The starting design is an antibody Fv that sits against a helix and the adjoining loop of a PepSY domain-containing protein from Betaproteobacteria. All structures and binding effects here are computed, not measured, and may be mistaken.

Target: MKIATLLAITTLAASSFSMADNYYCATHPKSEWLAGSVAHTKIVAMGYKVKEFKESGNCYKIEGWNKEGQKVDVYFDPKTLDLVKSKLDD

Starting design, numbered sequentially along each chain: VH: QVQLVQSGAEVKKPGSSVKVSCKASGGSIDYGFIHWVRQAPGQGLEWMGIIYPSSGKPYYNQRFKGRVTITADESTSTAYMELSSLRSEDTAVYYCARQGLDSGLALAMDVWGQGTLVTVSS VL: DIVMTQTPLSLSVTPGQPASISCRSSQSLVLPDGTTLLHWYLQKPGQSPQLLIYEASNRFSGVPDRFSGSGSGTDFTLKISRVEAEDVGVYYCMQNLLSPPTFGQGTKLEIK

This is the structural model for those sequences.
């Protein structure tokens, strides 16, 4: 199916939507997101070793290791820092 | 104890770019987040952006996004801030500051560079 | 952005007398776990800012015990129990709860 078929649906522009992003977390305005350095620091205090920290869809995401030393991808609510999803990263 | 040493003062013309360096000594740049903060003459402090130690990924104050580029070189323990399309309003002292990852100080900027005066004038 | 408002904007204090500086934020600086993301810095004349108080009330290493911080929510206070000549400079409160981190406009402390 060609991109031309999507044209009739599309180009309302402005959607920051990315097909690769995971939308596990609740939607919060960016102005309500915790400062990333605070979130990162709190995640480390939870016992994670962080290899990478980034925004992913509606979440803060880390790639790293849990307390057991297992490699994990973990998703946190960017406003509350609640753990939303944790996956073993293979 | 980590110390941050910045590059020297610069005089620039409007429309040009400046790149300020911030070298960590007594530790590696992986020991914390490096923030960039500026201070116009006679004015307060304004946060510009940060670079994360684990990924080397920068994040910017939205008011500077598009003009500010923050990078780091782990091999030299040096962070850089480049500001492009300079205007007279960009005349300021530019500081780097560390937010540590260790101990109970992990949430504050505890070590500051000496500052770099950038003067933008025709 | 979180607006940080300091009062007064300047102080003139006789050595040995107390000083008090107020900082108000446009919204709460408290995380769900109780951590308060409010910090105080001193910029002495011709110097870089230096950390005085972190997380509202904790003195940074090497800061004299005449400095104390208090407050919660949106209202914060820095106190100097007995001002000394070396305390001259501009005091800033700063929040880093939300991006971008923001500073108060500063309070200039002078002797006399």
């Amino acid at each position: 199916m060609k991109i031309a078929t999507l044209l009739a649906i599309t180009t309302l522009a402005a959607s920051s939507f990315s097909m690769a992003d995971n939308y596990y977390c609740a939607t919060h305005p960016k102005s309500e997101w915790l400062a990333g350095s605070v979130a990162h620091t709190k995640i480390v205090a939870m016992g994670y070793k962080v290899k990478e920290f980034k925004e992913s869809g509606n979440c803060y995401k880390i790639e790293g290791w849990n307390k057991e030393g297992q490699k994990v991808d973990v998703y946190f609510d960017p406003k509350t820092l609640d753990l939303v999803k944790s996956k073993l990263d293979d | 104890q980590v110390q941050l040493v910045q590059s020297g003062a610069e005089v620039k013309k409007p429309g040009s770019s400046v790149k300020v360096s911030c070298k960590a000594s007594g530790g590696s740049i992986d020991y914390g987040f490096i923030h960039w903060v500026r201070q116009a003459p006679g004015q307060g402090l304004e946060w510009m952006g940060i670079i994360y130690p684990s990924s080397g990924k920068p994040y910017y104050n939205q008011r500077f996004k598009g003009r500010v580029t923050i990078t780091a070189d782990e091999s030299t323990s040096t962070a850089y801030m480049e500001l492009s399309s300079l205007r007279s309003e960009d005349t300021a002292v530019y500081y780097c500051a560390r937010q540590g990852l260790d101990s109970g100080l992990a949430l504050a900027m505890d070590v500051w560079g000496q500052g770099t005066l950038v003067t933008v004038s025709s | 952005d979180i607006v940080m408002t300091q009062t007064p904007l300047s102080l003139s204090v006789t050595p040995g007398q107390p000083a008090s500086i107020s900082c108000r934020s446009s919204q709460s600086l408290v995380l769900p776990d109780g951590t308060t993301l409010l910090h105080w810095y001193l910029q002495k004349p011709g110097q870089s800012p230096q950390l005085l108080i972190y997380e509202a009330s904790n003195r940074f290493s090497g800061v004299p015990d005449r400095f104390s911080g208090s407050g919660s929510g949106t209202d914060f206070t820095l106190k100097i129990s007995r001002v000394e000549a070396e305390d001259v400079g501009v005091y800033y409160c700063m929040q880093n709860l939300l991006s971008p981190p923001t500073f108060g406009q500063g309070t200039k402390l002078e002797i006399k």

Heavy-chain Phe33, Gln99, Ala106 and Leu107 meet the target helix between Ser37 and Thr41, while heavy-chain Tyr52, Ser55 and Tyr59 reach toward a neighboring strand. Light-chain Leu31, Leu37, Leu97 and Ser99 cover target Leu34, Ala35 and Val38, and light-chain Asp33 and Thr35 hold target Lys42. Each step modifies the parent, the best design so far.

The first step changes heavy-chain Ser55, which rests against target Glu52, to Thr, and light-chain Leu31, which lies on target Leu34, to Asn. The variant is a poorer predicted binder and is dropped. It cannot be placed reliably on the target. A polar amide may suit Leu34 less well than leucine does, but either substitution could be responsible.

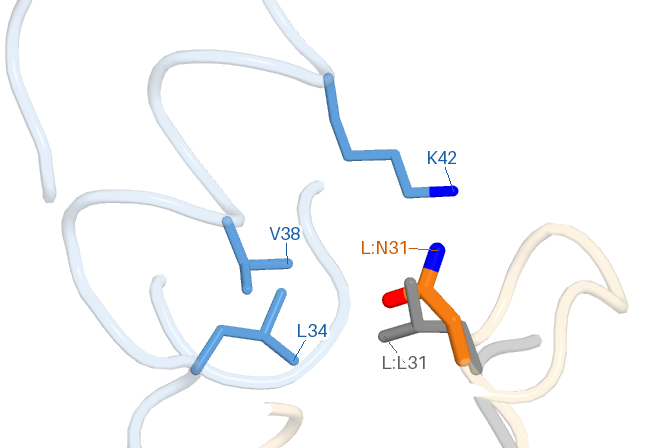
Light-chain Leu31 to Asn is shown with the old side chain gray, the new one orange, and target Leu34, Val38 and Lys42 blue. Each close-up shows one of several predicted models, with close polar atoms joined by dashes; the description keeps to bonds found in a majority of the models.

Heavy-chain Gln99, in CDR-H3, hydrogen-bonds to target Ser37 and is changed to Thr. This is computed to be unfavorable, so Gln stays. No dependable pose emerges, but threonine is plausibly too short to reach the serine.

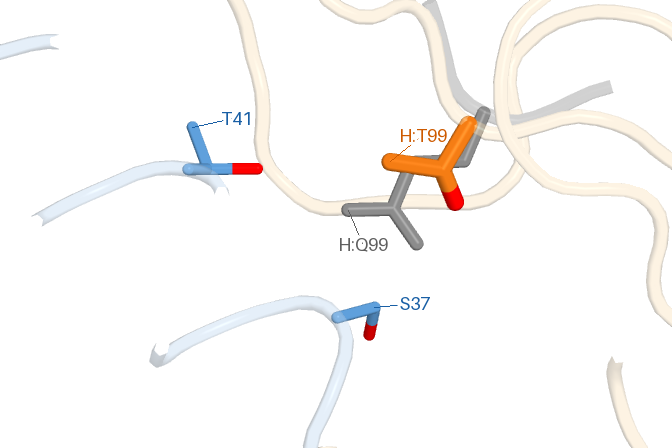
Heavy-chain Gln99 to Thr appears beside target Ser37 and Thr41.

Next come heavy-chain Tyr52 to Arg and Tyr59 to Phe, both in CDR-H2. Tyr52 lies against target Gly36 and Phe53 and hydrogen-bonds to the Ser37 backbone, while Tyr59 touches target Glu55. By the model, the variant is less likely to bind, and it is set aside. Its placement is uncertain, and the cost could lie in trading a ring for a charge, losing a hydroxyl, or both.

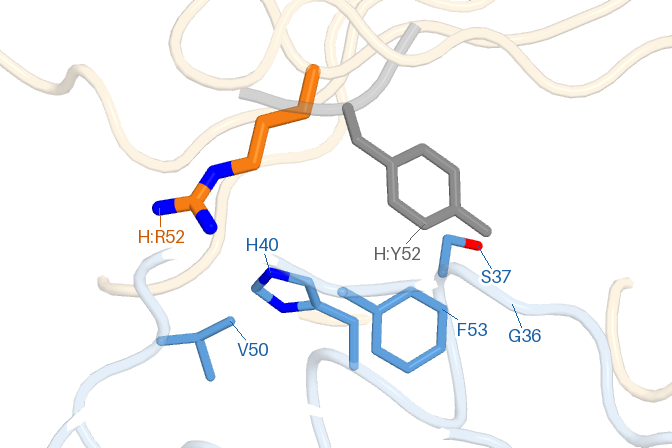
Heavy-chain Tyr52 to Arg is overlaid on the parent's pose, with target Gly36, Ser37, His40, Val50 and Phe53.

Light-chain Leu97 to Ile alters a CDR-L3 residue that contacts target Leu34 and shares a backbone hydrogen bond with target Ala35. The modelled interface improves, and this variant becomes the parent. The Ala35 bond persists, although the Leu34 contact is less evident and heavy-chain Ala106 loses its backbone bond to target Thr41. These contacts do not explain the gain; the β-branched side chain may help set the loop's shape.

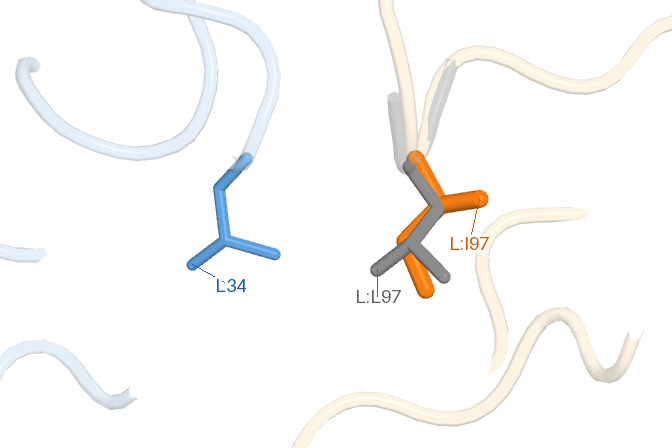
Light-chain Leu97 to Ile is drawn with target Leu34.

Heavy-chain Tyr59, against target Glu55, becomes Leu, and light-chain Leu98, against target Glu32, becomes Asn. The pair is computed to be unfavorable and is not kept. Asn98 still touches target Glu32 and hydrogen-bonds to its backbone and that of Trp33, but Leu59 finds no lasting contact, and heavy-chain Leu107 leaves target Val38. The new bonds may not repay the lost packing.

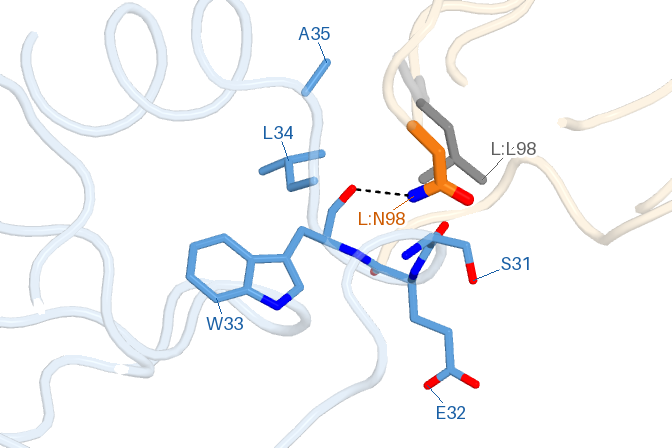
Light-chain Leu98 to Asn is shown along target Ser31 through Ala35.

Heavy-chain Leu107 to Phe is paired with light-chain Asn96 to Thr. The leucine sits on target Val38 and Thr41, and the asparagine only grazes target Ala35 and Val38. The result is a poorer predicted binder, so the parent stands. Phe107 keeps both contacts and adds target Lys42, which loses its hydrogen bond to light-chain Thr35, while Thr96 skims Val38. The lost bond may contribute, but the cause is unresolved.

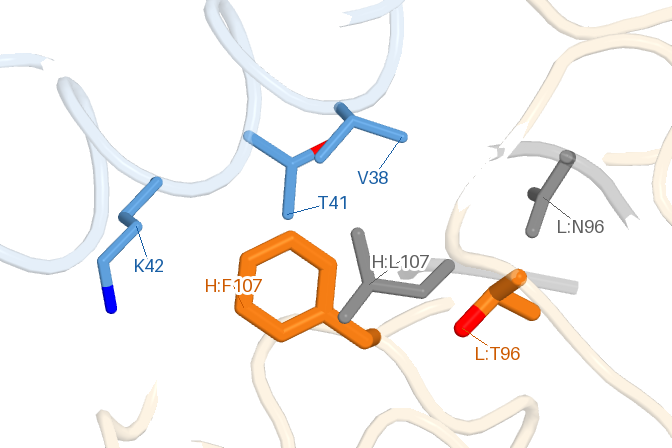
Heavy-chain Leu107 to Phe and light-chain Asn96 to Thr appear with target Val38, Thr41 and Lys42.

Light-chain Asn96, at the fringe of target Ala35 and Val38, is then changed to Thr alone. The model makes this variant far less likely to bind and gives it no trustworthy pose, so Asn remains. With so little direct contact, Asn96 may act by supporting CDR-L3. Heavy-chain Phe107 may therefore have softened the preceding loss.

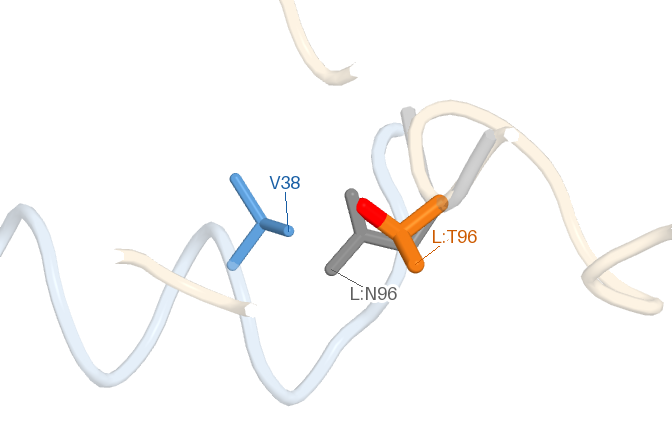
Light-chain Asn96 to Thr is overlaid on the parent's pose near target Val38.

Heavy-chain Phe33, which lies against target Ser37 and His40, becomes Tyr, and light-chain Ser99, now just brushing target Ala35, becomes Asn. This is a far better predicted binder, and both substitutions carry forward. Tyr33 keeps the ring contacts and adds a hydrogen bond to His40, while Asn99 settles against Ala35. Heavy-chain Leu101 gains contact with target Thr41, and light-chain Leu31 and Thr35 pack against target Lys42, though heavy-chain Leu107 leaves target Val38. The added hydroxyl and the closer light-chain fit could both contribute.

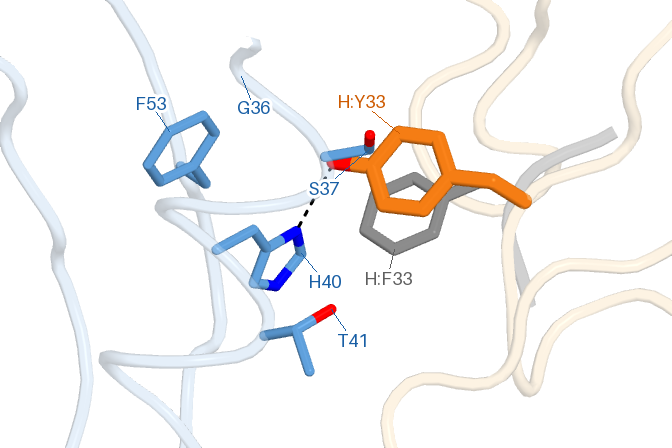
Heavy-chain Phe33 to Tyr is shown among target Gly36, Ser37, His40, Thr41 and Phe53.

Light-chain Ile97, which in this parent touches target Leu34 and bonds to the Ala35 backbone, is changed to Tyr. The modelled interface deteriorates, and Ile is retained. Tyr97 preserves both interactions, but light-chain Thr35 no longer packs against target Lys42, perhaps because the larger ring shifts the light chain.

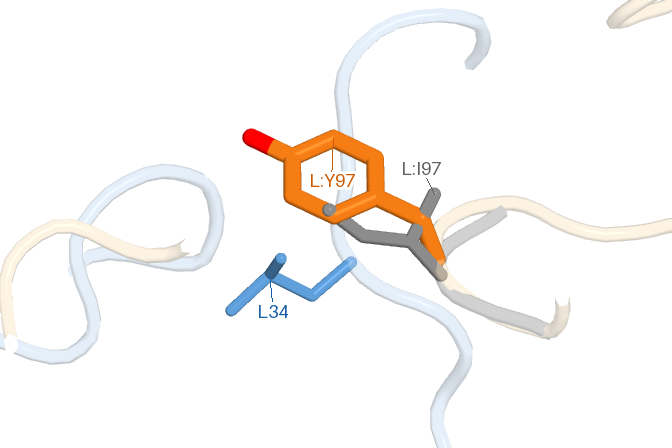
Light-chain Ile97 to Tyr appears beside target Leu34.

The next step returns heavy-chain Tyr33, on target Ser37 and His40, to Phe, and changes light-chain Leu37, on target Val38, to Asn. It is computed to be unfavorable and is discarded. Phe33 loses the His40 hydrogen bond, and Asn37 scarcely reaches Val38. Light-chain packing on target Lys42 also recedes, although heavy-chain Leu107 regains Val38 and light-chain Pro32 meets target Leu34. Both the missing hydroxyl and a polar group facing valine are plausible costs.

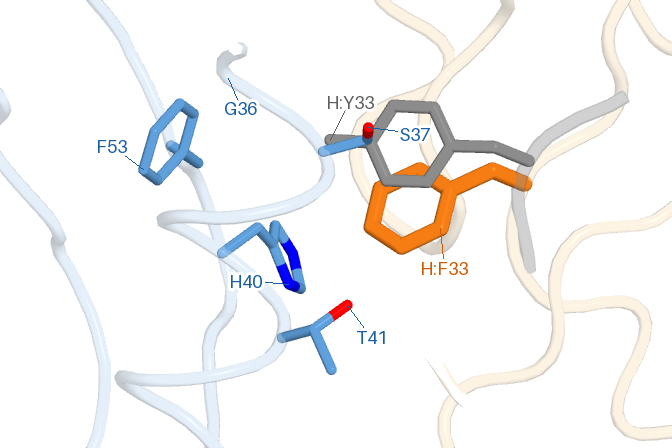
Heavy-chain Tyr33 to Phe is drawn with target Gly36, Ser37, His40, Thr41 and Phe53.

Light-chain Ile97, on target Leu34 and Ala35, becomes Arg, while its neighbor Leu98, on target Glu32, becomes Trp. Binding is much less likely by the model, and the parent is unchanged. The variant has no well-defined pose. A charge beside Leu34, or a bulky indole against the target loop, could be hard to accommodate.

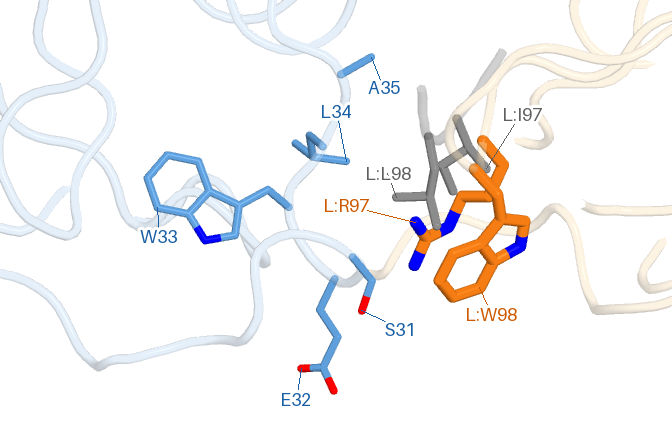
Light-chain Ile97 to Arg and Leu98 to Trp are shown along target Ser31 through Ala35.

In CDR-H3, heavy-chain Leu101 to Phe accompanies Asp102 to Gly. The leucine touches target His40 and Thr41, and the aspartate has no consistent target partner. The variant is a better predicted binder and becomes the parent. Phe101 keeps both contacts and extends to target Val44, Gly102 stays clear of the target, and light-chain Thr35 loses its packing on target Lys42. The ring probably covers more of the helix, but glycine could also help by freeing the loop or removing a charge.

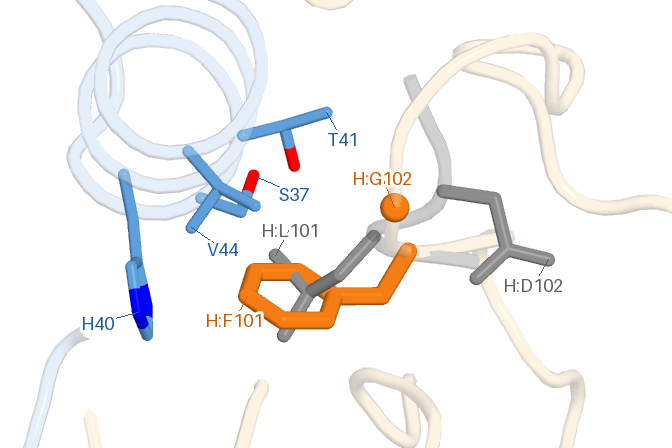
Heavy-chain Leu101 to Phe and Asp102 to Gly appear with target Ser37, His40, Thr41 and Val44.

Light-chain Ile97, still engaging target Leu34 and Ala35, is returned to Leu. The reversal is computed to be unfavorable and is not adopted. Leu97 makes the same contacts, while light-chain Leu31 loses target Val38 and light-chain Thr35 regains packing on target Lys42. The preference for Ile thus holds in two backgrounds and may reflect how it positions its neighbors.

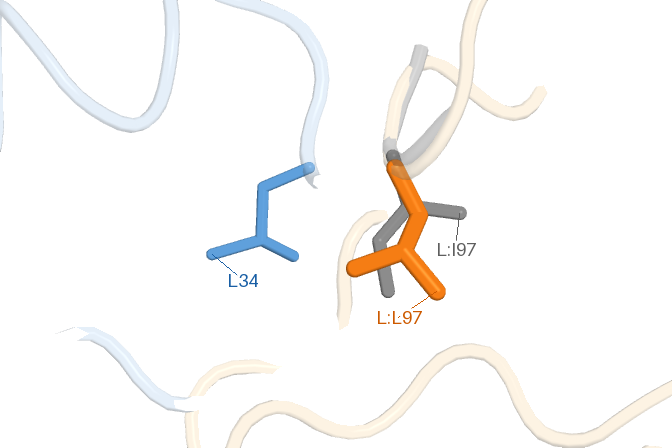
Light-chain Ile97 to Leu is shown next to target Leu34.

Glycine then replaces both light-chain Asp33, which forms a salt bridge with target Lys42, and light-chain Leu98, which now lightly skirts target Ser31 through Ala35. A far poorer predicted binder results, and it is dropped. No reliable pose is found. Gly33 cannot form the salt bridge, and either glycine might loosen its loop.

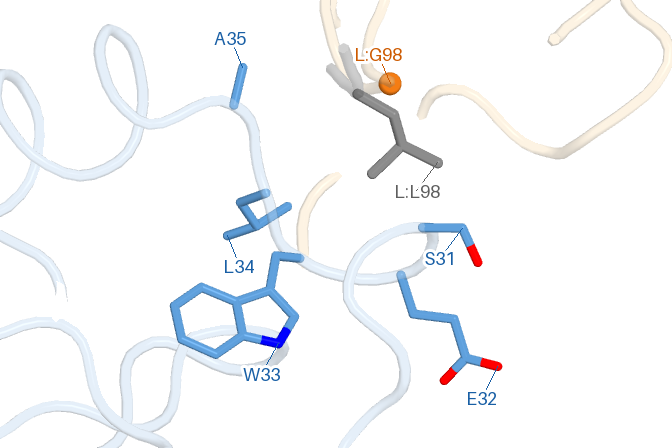
Light-chain Leu98 to Gly is overlaid on the parent's pose beside target Ser31 through Ala35.

Light-chain Leu98, loosely bordering that same target stretch, becomes Asp, and light-chain Asn99, against target Ala35, becomes His. The pair is computed to be strongly unfavorable, leaving the parent in place. The geometry is uncertain, but Asp98 might repel target Glu32, and the histidine ring might fit poorly against Ala35.

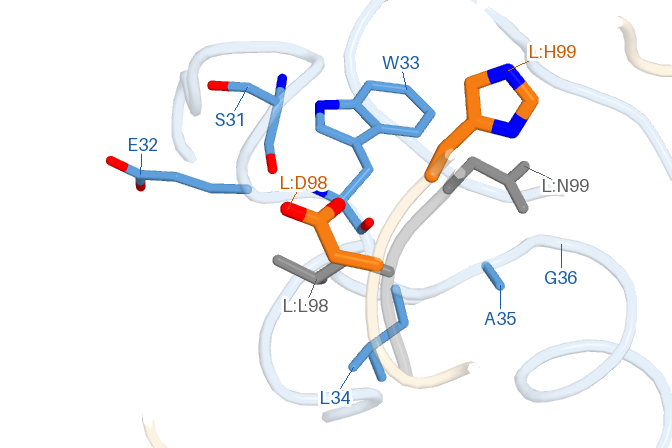
Light-chain Leu98 to Asp and Asn99 to His are overlaid on the parent's pose with target Ser31 through Gly36.

Heavy-chain Tyr33, hydrogen-bonded to target His40, is changed to Phe, and light-chain Leu98, at the edge of the target loop, to Gly. By the model this variant is far less likely to bind, and it is not kept. It cannot be positioned with confidence. Both variants carrying Gly98 suffer large losses, which suggests a structural role for the leucine, but each also removes a polar interaction.

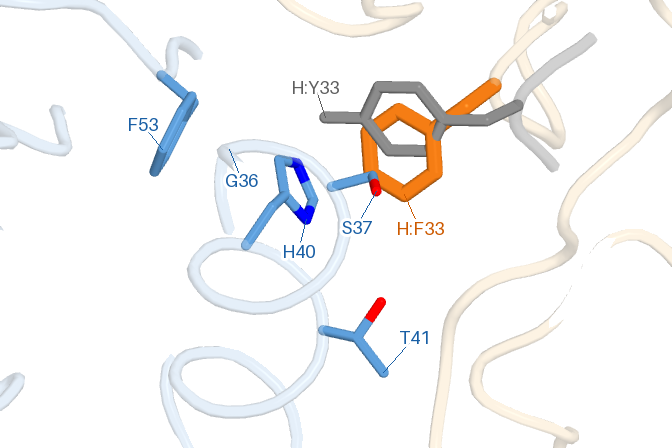
Heavy-chain Tyr33 to Phe appears among target Gly36, Ser37, His40, Thr41 and Phe53.

Light-chain Ile97 to Leu is combined with light-chain Asn99 to Gly, altering the residues that cover target Leu34 and Ala35. The variant is a much poorer predicted binder, with no settled pose, and the parent remains. Because Leu97 alone costs less, Gly99 probably adds to the loss, through missing side-chain contact or greater loop flexibility.

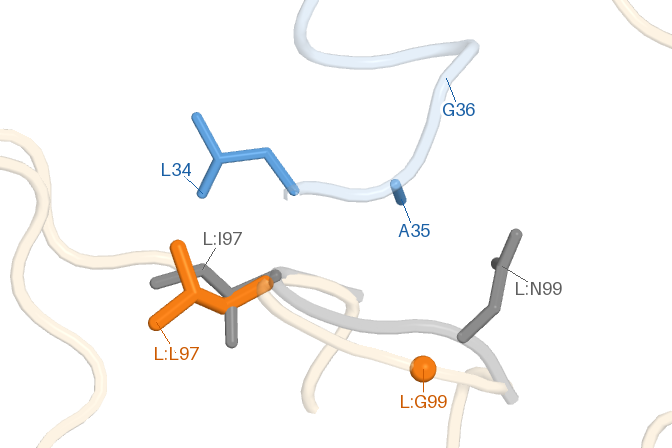
Light-chain Ile97 to Leu and Asn99 to Gly are overlaid on the parent's pose with target Leu34, Ala35 and Gly36.

Heavy-chain Tyr52, now resting on target His40, becomes Leu, and light-chain Thr35, hydrogen-bonded to target Lys42, becomes Trp. The modelled interface deteriorates sharply, and neither substitution is retained. Leu52 hardly reaches His40, and Trp35 lies against Lys42 without the hydrogen bond. Light-chain Leu31 and Ile97 also lose target Val38 and Leu34, respectively. The indole may push the light chain outward, although the lost tyrosine ring could matter as much.

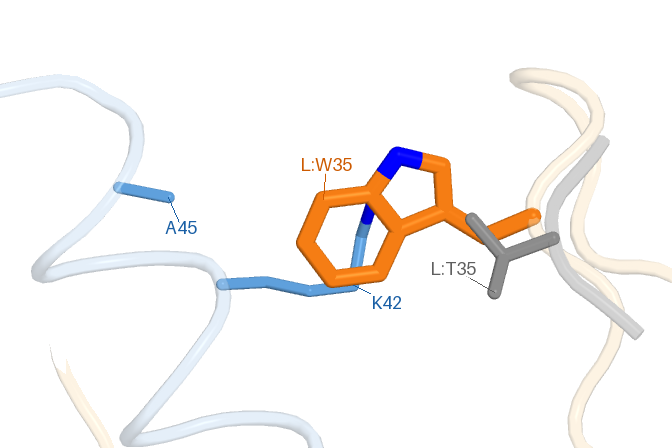
Light-chain Thr35 to Trp is drawn with target Lys42 and Ala45.

The best design overall carries heavy-chain Phe33 to Tyr, Leu101 to Phe and Asp102 to Gly, with light-chain Leu97 to Ile and Ser99 to Asn. It is a far better predicted binder than the start, and its interface is modelled with confidence.

Final design: VH: QVQLVQSGAEVKKPGSSVKVSCKASGGSIDYGYIHWVRQAPGQGLEWMGIIYPSSGKPYYNQRFKGRVTITADESTSTAYMELSSLRSEDTAVYYCARQGFGSGLALAMDVWGQGTLVTVSS VL: DIVMTQTPLSLSVTPGQPASISCRSSQSLVLPDGTTLLHWYLQKPGQSPQLLIYEASNRFSGVPDRFSGSGSGTDFTLKISRVEAEDVGVYYCMQNILNPPTFGQGTKLEIK

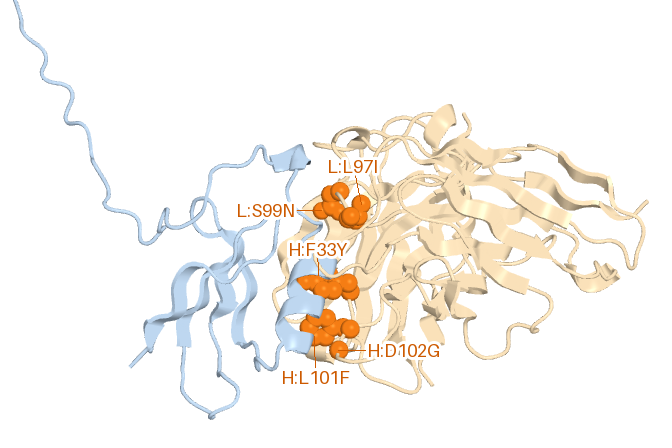
The whole final complex shows the target in pale blue, the binder in pale orange, and side chains that differ from the start as orange spheres.

Against this target, the predictions favor aromatic rings and well-placed hydrogen bonds along the helix. Heavy-chain Tyr33 and Tyr52 meet target His40, heavy-chain Phe101 spans target His40, Thr41 and Val44, and the long amide of heavy-chain Gln99 reaches target Ser37. Target Leu34 and Val38 suit aliphatic partners, supplied by light-chain Leu31, Leu37 and Ile97, with Ile preferred over Leu or Tyr at position 97. Target Ala35 takes a backbone hydrogen bond from that residue and contact from light-chain Asn99, while target Lys42 pairs with the carboxylate of light-chain Asp33 and the small polar Thr35 nearby.

The predictions disfavor threonine at heavy-chain 99 or light-chain 96. Less certainly, since the evidence comes from paired substitutions, they disfavor polar replacements for light-chain Leu31 and Leu37, loss of the tyrosines around target His40, removal of the polar partners of target Lys42, and glycine, charge or added bulk at light-chain 97 to 99. They favor keeping light-chain Asn96 and Leu98, even though these make little direct contact with the target.